The target is a DUF4252 domain-containing protein from Apibacter adventoris, and the sequence used here may represent a single domain. Its binding site spans a helical stretch, several strands and nearby loops. The binder is an 86-residue helical miniprotein.

Target sequence: MNRKCLLLTLFLLGFIISGYSQDKLFDKFAHKNEVTSISVSKFLLKMIPDFDKQGIYISKVSDKIESAQMLYTSDKSLAKRMKKQTNKYATNKDYEAVFNRTHDTFSPSTFIKKDPDNKQYIDQTILFFDKGNHFFLIRIDGDNLTLEDVKNLLNK

Starting binder sequence: NKLLVEIVNALAFFFIVDLLEVVDKIGDEEKKKLKNELIKEFREEMKEFVKEYLKEHPGESPEELGEAFIEKKNEIYKRAVKKLLQ

Predicted structure:
Amino acid sequence: MNRKCLLLTLFLLGFIISGYSQDKLFDKFAHKNEVTSISVSKFLLKMIPDFDKQGIYISKVSDKIESAQMLYTSDKSLAKRMKKQTNKYATNKDYEAVFNRTHDTFSPSTFIKKDPDNKQYIDQTILFFDKGNHFFLIRIDGDNLTLEDVKNLLNK
Amino acid sequence: NKLLVEIVNALAFFFIVDLLEVVDKIGDEEKKKLKNELIKEFREEMKEFVKEYLKEHPGESPEELGEAFIEKKNEIYKRAVKKLLQ
């Protein structure tokens, strides 16, 4: 089996095992023309410090991050829909809302999913926030993240 | 190559975010059309730079590689902003 065939097989298995859309929320918006999307590995997080520049301080916890996905749009109508769908998705999927002190006047949507085997740790964080006319929906997949780590993502 | 594409896409993401902030402030509909051309030029120039740099620096760490790529991105960004403001 050549590398391309093996990679396609692993991709398909991952997709099936994850139930076709482990990230249904992100898949819904990632391919829209008004959305710029990036998937980020641990390697890319180290290479491109610009992630911190956007006010999400991934570098503080990068050793604990396995991957991330970021969606960006400047379309206010679409962003409003993304925020609404994020809140709906998190409610339906047993995410916990994290009430933190935000440094802007809006209430950013921050949701966590705890490790089912060790509830002091967080497997995934979903963030929706804006920076003027720039709107971001971010998923962070981590290993051994604590609630303090999630607070540090938002606090320089 | 898949790694090359991932690197260029990540750099393009932040280039686009920064560029759109400038375009929004200008408000000029004619100059908004230039936006797509500038993004295309960025991807092409950055792809060639990253490709050649990786070939010539096979032992550099992600951080060292990133420093060079960010410097190049900022160089292209400055030229793009200059074209927008002309």

The target's helical stretch presents Phe43, Leu44, Met47 and Phe51, with Ile48 in an intervening loop, while its strands supply Ile38, Val40, Met70, Tyr72, His134 and Phe136. The binder lays its first helix across this largely hydrophobic surface and adds contacts from its third. All structures and binding outcomes described here are computed, not measured. Each mutant is built on the current lead, the best design so far, and compared with it.

## Mutant 1: N9I/D24L

Bearing N9I/D24L, the binder is predicted to bind much less strongly. Both positions lie in its first helix, at the margins of the interface: Asn9 grazes target Ile38, and Asp24 grazes target Asn133 and His134. The substitutions make both hydrophobic, but the mutant has no reliable modelled pose, so its contacts cannot explain the decline. The starting design remains the lead.

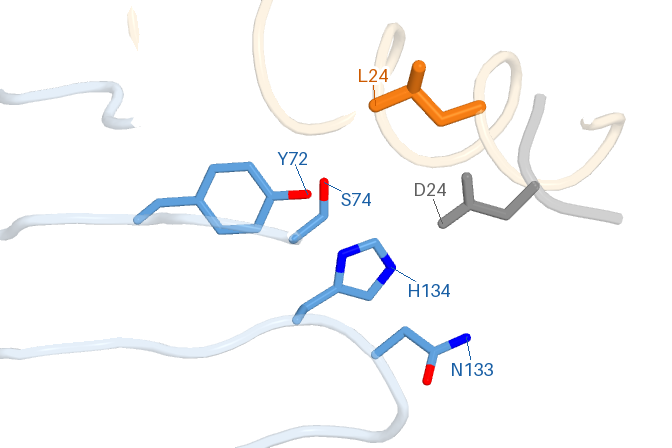
D24L near target Tyr72, Asn133 and His134, with the mutant overlaid on the earlier pose, the old side chain gray, the new one orange and target residues blue. Only one of the repeated predictions is pictured each time, with dashes for its possible hydrogen bonds; the description keeps to bonds found in a majority of the models.

## Mutant 2: L20E

When introduced into the first helix, L20E improves predicted binding. Binder Leu20 rests against target Tyr72, and glutamate keeps that contact. Its methylene groups can still meet the ring, while its carboxylate may suit the polar surroundings better than a leucine tip does. This mutant becomes the current lead.

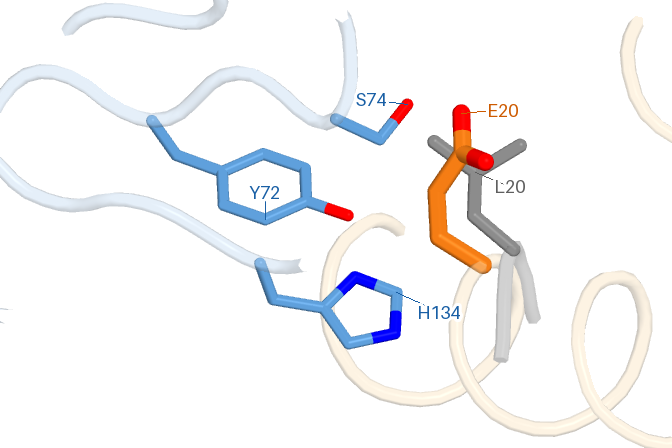
L20E beside target Tyr72, Ser74 and His134.

## Mutant 3: A10Y

With A10Y, predicted affinity shows essentially no departure from the current lead. Binder Ala10, in the first helix, starts out against target Ile38. Tyrosine reaches target Val40, Leu44, Leu45, Ile48 and Phe51 and hydrogen-bonds to the Ile48 backbone. The site evidently has room for a ring, but a wider contact surface does not guarantee a gain. The substitution is not kept.

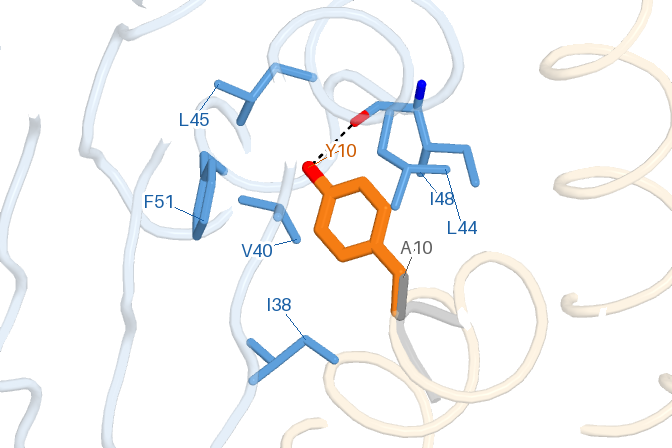
A10Y among target Ile38, Val40, Leu44, Leu45, Ile48 and Phe51.

## Mutant 4: N9I

On its own, N9I makes the binder bind worse in the prediction. Isoleucine only brushes target Ser37 and Ile38, so it buries little more than asparagine does. Meanwhile, in the binder's third helix, Leu65 and Phe69 lose target Met47, and Ile70 loses target Pro49. That loosening may explain the decline, and the lead is unchanged.

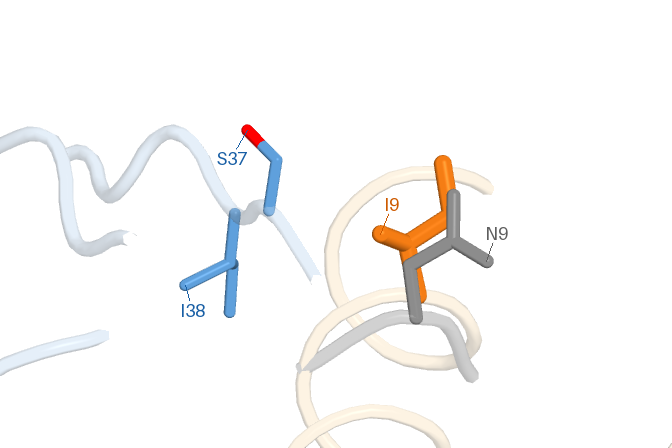
N9I next to target Ser37 and Ile38.

## Mutant 5: L11W/V17Y/K73R

Carrying L11W/V17Y/K73R, the binder is expected to hold the target less strongly. Binder Trp11 meets target Ile48 just as leucine does. Binder Tyr17 keeps valine's contacts with target Tyr72 and Phe136 and extends to Gln54 and His134, which binder Glu21 no longer covers. In the third helix, Arg73 fails to retain lysine's salt bridge to target Asp50. Crowding or the lost charge pair could be responsible, and none of the substitutions is kept.

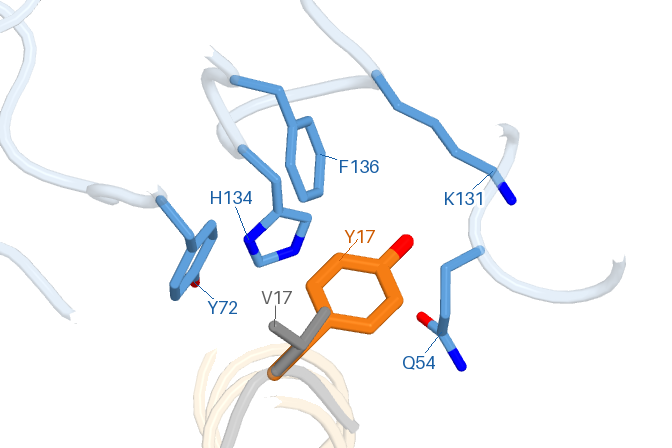
V17Y with target Gln54, Tyr72, His134 and Phe136.

## Mutant 6: F13Y

Placed in the current lead, F13Y impairs predicted binding. Binder Phe13 sits midway along the first helix against target Thr36, Ser37, Ile38, Met70 and Tyr72. Tyrosine gives up Thr36 and Ser37 and reaches target Phe136, which binder Val17 loses. The added hydroxyl probably fits poorly in this mostly nonpolar spot and shifts the ring. Phenylalanine stays.

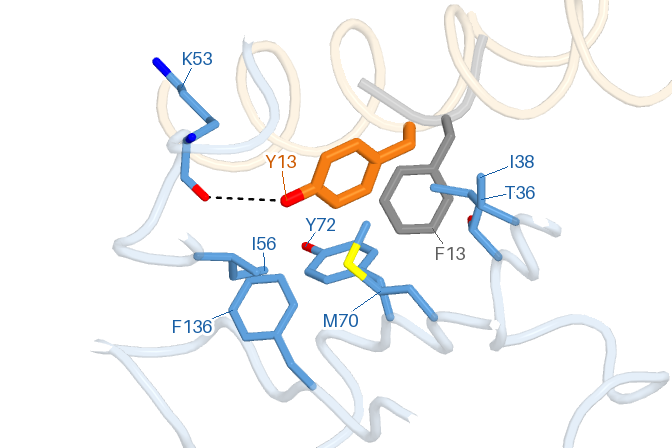
F13Y among target Thr36, Ile38, Met70, Tyr72 and Phe136.

## Mutant 7: V5D/E20D/E71K

For V5D/E20D/E71K, computed affinity is about that of the current lead. Binder positions 5 and 71, in the first and third helices, make no lasting target contact before or after. Binder Asp20 stays against target Tyr72 and adds a hydrogen bond to it, suggesting that either acidic residue is acceptable here. The lead retains Glu20 and takes none of these changes.

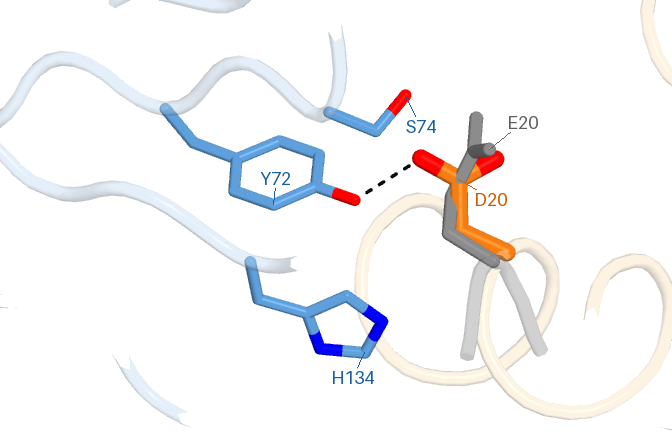
E20D beside target Tyr72, Ser74 and His134.

## Mutant 8: F13T/V17E

Together, F13T/V17E make predicted binding far worse. Of phenylalanine's partners on the target strands, binder Thr13 keeps only Tyr72. Binder Glu17 trades valine's packing against target Tyr72 and Phe136 for a hydrogen bond to Gln54, a salt bridge to Lys131 and contact with His134. These polar interactions apparently cannot replace the lost hydrophobic cover, although the individual costs are unresolved. Both substitutions are dropped.

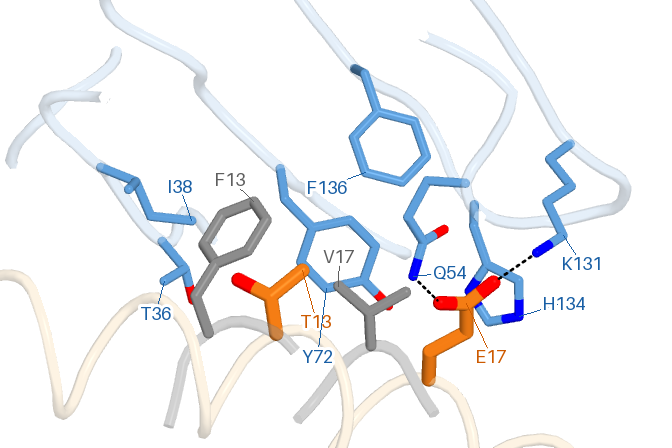
F13T/V17E with target Ile38, Gln54, Tyr72, Lys131, His134 and Phe136.

## Mutant 9: F14Y/E21L/E63K

With F14Y/E21L/E63K, the binder is modelled to bind less strongly. Binder Phe14, in the first helix, contacts target Ile48, Asp50, Phe51 and Gln54. Tyrosine loses Gln54 but hydrogen-bonds to the backbone of Asp50 and Phe51. Binder Leu21 still meets target His134 but cannot form glutamate's salt bridge to Lys131, and position 63 only skims target Lys46 with either charge. Binder Lys73 also loses its salt bridge to target Asp50. The new hydrogen bonds may not repay these losses, and the lead stands.

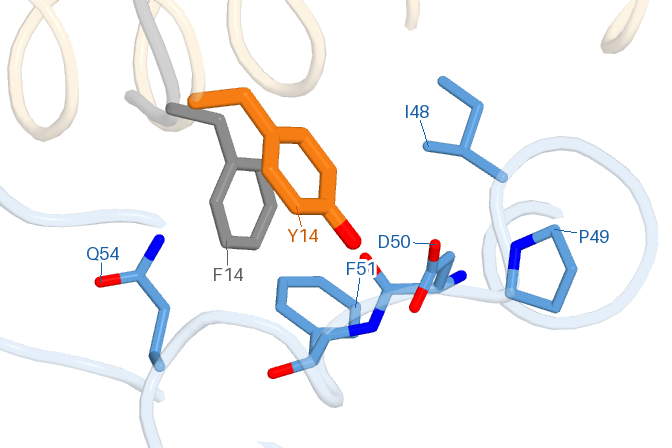
F14Y near target Ile48, Asp50, Phe51 and Gln54.

## Mutant 10: P62A

Introduced alone, P62A has no appreciable effect on predicted binding. Binder Pro62, in the third helix, lies against target Phe43, and alanine does the same. A small nonpolar side chain seems sufficient, with no need for the proline ring. The lead is unchanged.

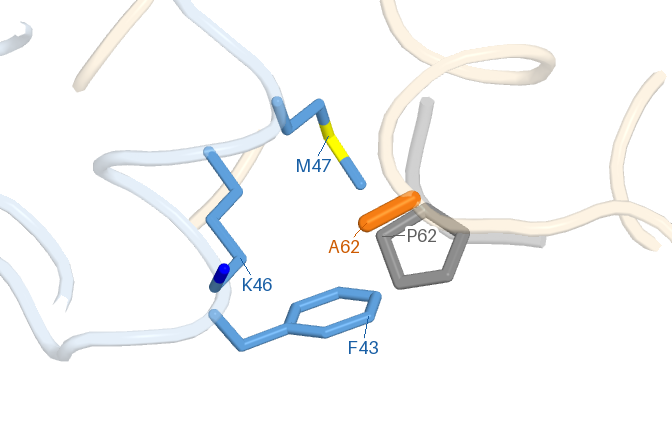
P62A beside target Phe43, Lys46 and Met47.

## Mutant 11: E6M/D18H/F69L

Predicted affinity for E6M/D18H/F69L falls far below the current lead, and the binder adopts a different pose. In its first helix, Met6 loses glutamate's light touch on target Leu44. Binder His18 meets target Asp50 and Lys53 and hydrogen-bonds to Gln54, which aspartate only grazes. In the third helix, Leu69 loses phenylalanine's contact with target Met47. Aromatic rings pair well with methionine, so this loss may matter, but the changed pose obscures the cause. Nothing is carried forward.

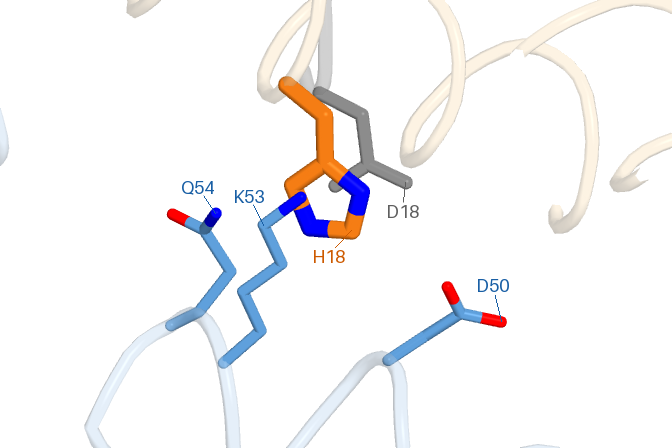
D18H with target Asp50, Lys53 and Gln54, the earlier binder overlaid on the new pose.

## Mutant 12: F14L/P62A/I70V

In combination, F14L/P62A/I70V make the binder bind better in the prediction. Binder Leu14 keeps target Phe51 and gains Lys53 while releasing Ile48, Asp50 and Gln54. Binder Ala62 now meets target Lys46 and Met47 as well as Phe43, and Val70 gives up isoleucine's contact with target Pro49, only brushing Ile48. Binder Ala10 gains target Leu44 and Phe51.

Smaller side chains may let the helices settle more snugly, though no substitution can be credited individually, and P62A alone is neutral. The gain comes despite loss of the salt bridge between binder Lys73 and target Asp50, so that pair appears dispensable. All three substitutions enter the lead.

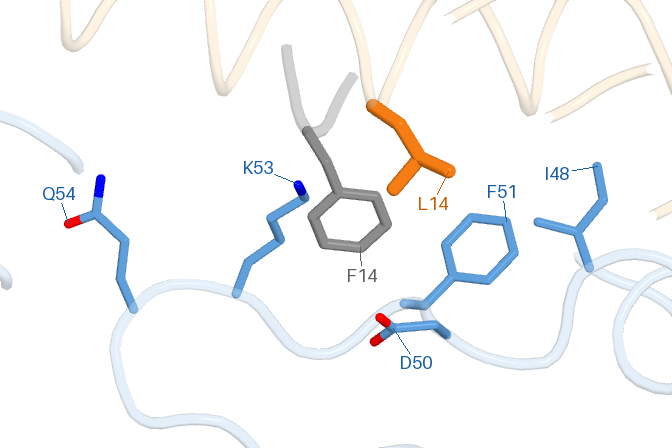
F14L near target Ile48, Asp50, Phe51, Lys53 and Gln54.

## Mutant 13: L14Y/F69A

Bearing L14Y/F69A, the binder is expected to bind far less strongly. Binder Tyr14 keeps leucine's contact with target Phe51, exchanges Lys53 for Ile48 and Asp50, and hydrogen-bonds to the Ile48 backbone. Binder Ala69 no longer reaches target Met47. Tyrosine at 14 and removal of Phe69 have each appeared in an earlier declining mutant, so either could contribute. The lead keeps Leu14 and Phe69.

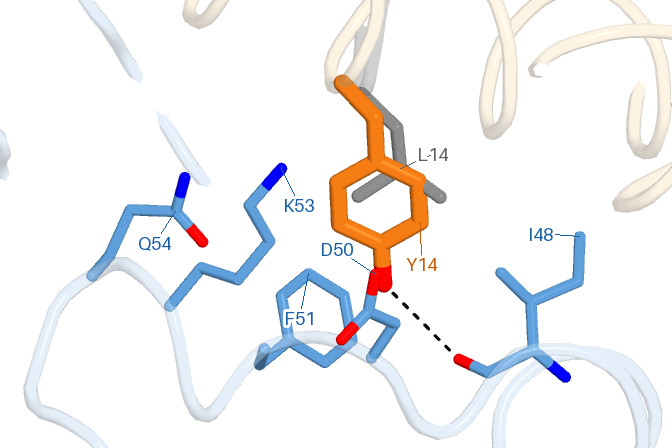
L14Y with target Ile48, Asp50, Phe51, Lys53 and Gln54.

## Mutant 14: A10Y/L65Q

When added to the current lead, A10Y/L65Q improves predicted binding. Where binder Ala10 touches target Leu44 and Phe51, tyrosine spans Ile38, Val40, Leu44 and Ile48. Binder Phe13 now meets target Phe51, and Ile7 gains target Leu44. In the third helix, Gln65 retains only a trace of leucine's contact with target Met47.

A10Y alone is neutral in the earlier background, so the gain may come from L65Q, from the pair, or from a better fit of tyrosine alongside the smaller Leu14. Both substitutions join the lead.

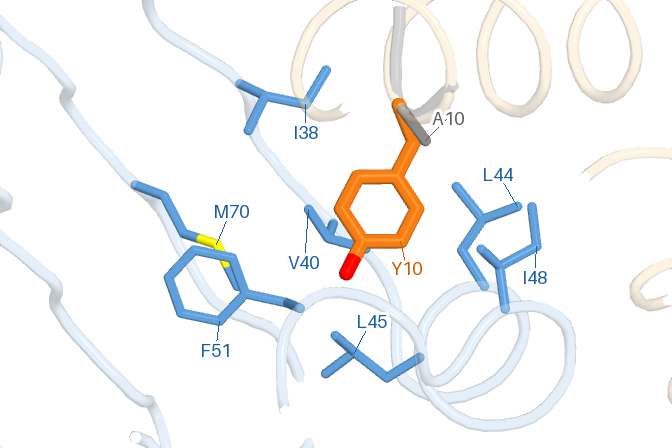
A10Y among target Ile38, Val40, Leu44, Ile48 and Phe51.

## Mutant 15: F13P

With F13P, computed affinity declines sharply. Proline keeps target Ile38 and Phe51 but loses Thr36, Met70 and Tyr72, while binder Val17 and Glu20 lose target Phe136 and Tyr72, respectively. Proline also lacks the amide hydrogen that a mid-helix residue needs, so distortion probably compounds the loss of the aromatic ring. Phe13 is retained.

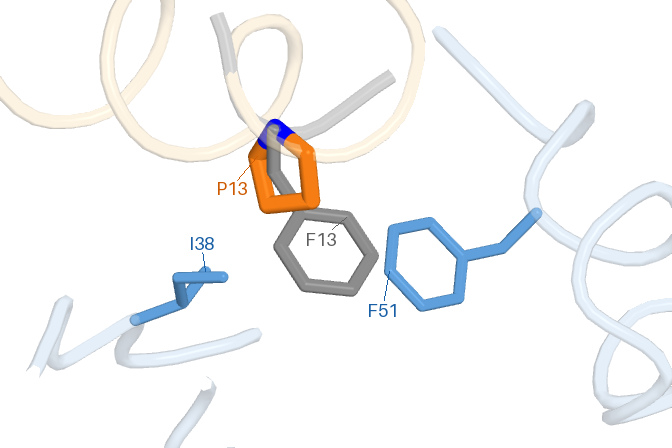
F13P beside target Ile38 and Phe51, the earlier binder overlaid on the new pose.

## Mutant 16: N9W

N9W makes the binder bind worse in the prediction. Despite its size, tryptophan only grazes target Ile38, as asparagine does, and binder Val70 loses contact with target Asp50. The contacts do not clearly explain the decline, but as with isoleucine, a hydrophobic side chain finds little to bury here. The lead keeps Asn9.

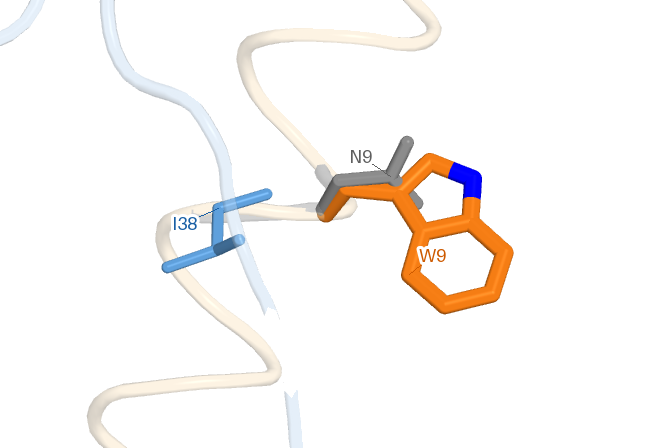
N9W next to target Ile38.

## The resulting design

The best design is mutant 14, which carries A10Y/F14L/L20E/P62A/L65Q/I70V relative to the start. It is predicted to bind far better than the starting binder, and its interface is modelled with confidence.

Final binder sequence: NKLLVEIVNYLAFLFIVDLEEVVDKIGDEEKKKLKNELIKEFREEMKEFVKEYLKEHPGESAEEQGEAFVEKKNEIYKRAVKKLLQ

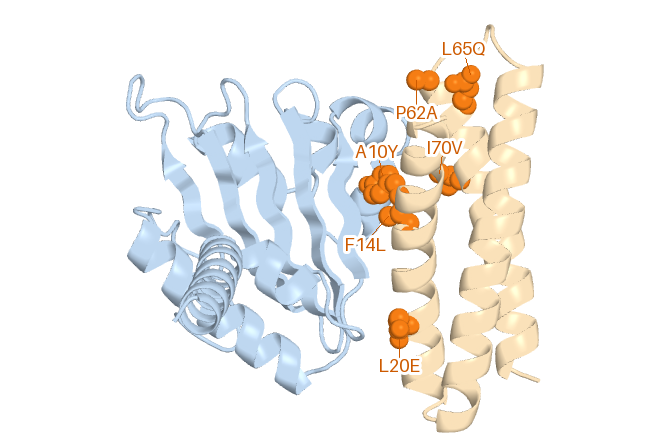
The final complex, with the target pale blue, the binder pale orange and side chains that differ from the start shown as orange spheres.

## What the target asks of a binder

The predictions favor a continuous hydrophobic face on the binder's first helix. Its clearest requirement is Phe13, which covers target Thr36, Ile38, Phe51, Met70 and Tyr72. Binder Leu3, Ile7 and Leu11 meet target Phe43, Leu44, Met47 and Ile48, and Tyr10 fits between the target's strands and helical stretch. Moderate nonpolar side chains appear to suit positions 14 and 17, with leucine against target Phe51 and valine against Tyr72 and Phe136. At the edge, an acidic residue is favored at binder position 20 beside target Tyr72, with Glu21 resting on target His134.

On the third helix, the favored design has small side chains at 62 and 70 and glutamine at 65, and it keeps Phe69 against target Met47. The predictions argue against replacing Phe13, even with tyrosine, and against large hydrophobic residues at position 9. Less certainly, because these changes occur only in combinations, they disfavor tyrosine at 14, tyrosine or glutamate at 17, and smaller residues at 69. Added hydrogen bonds do not reliably improve predicted binding when they come at the expense of this packing.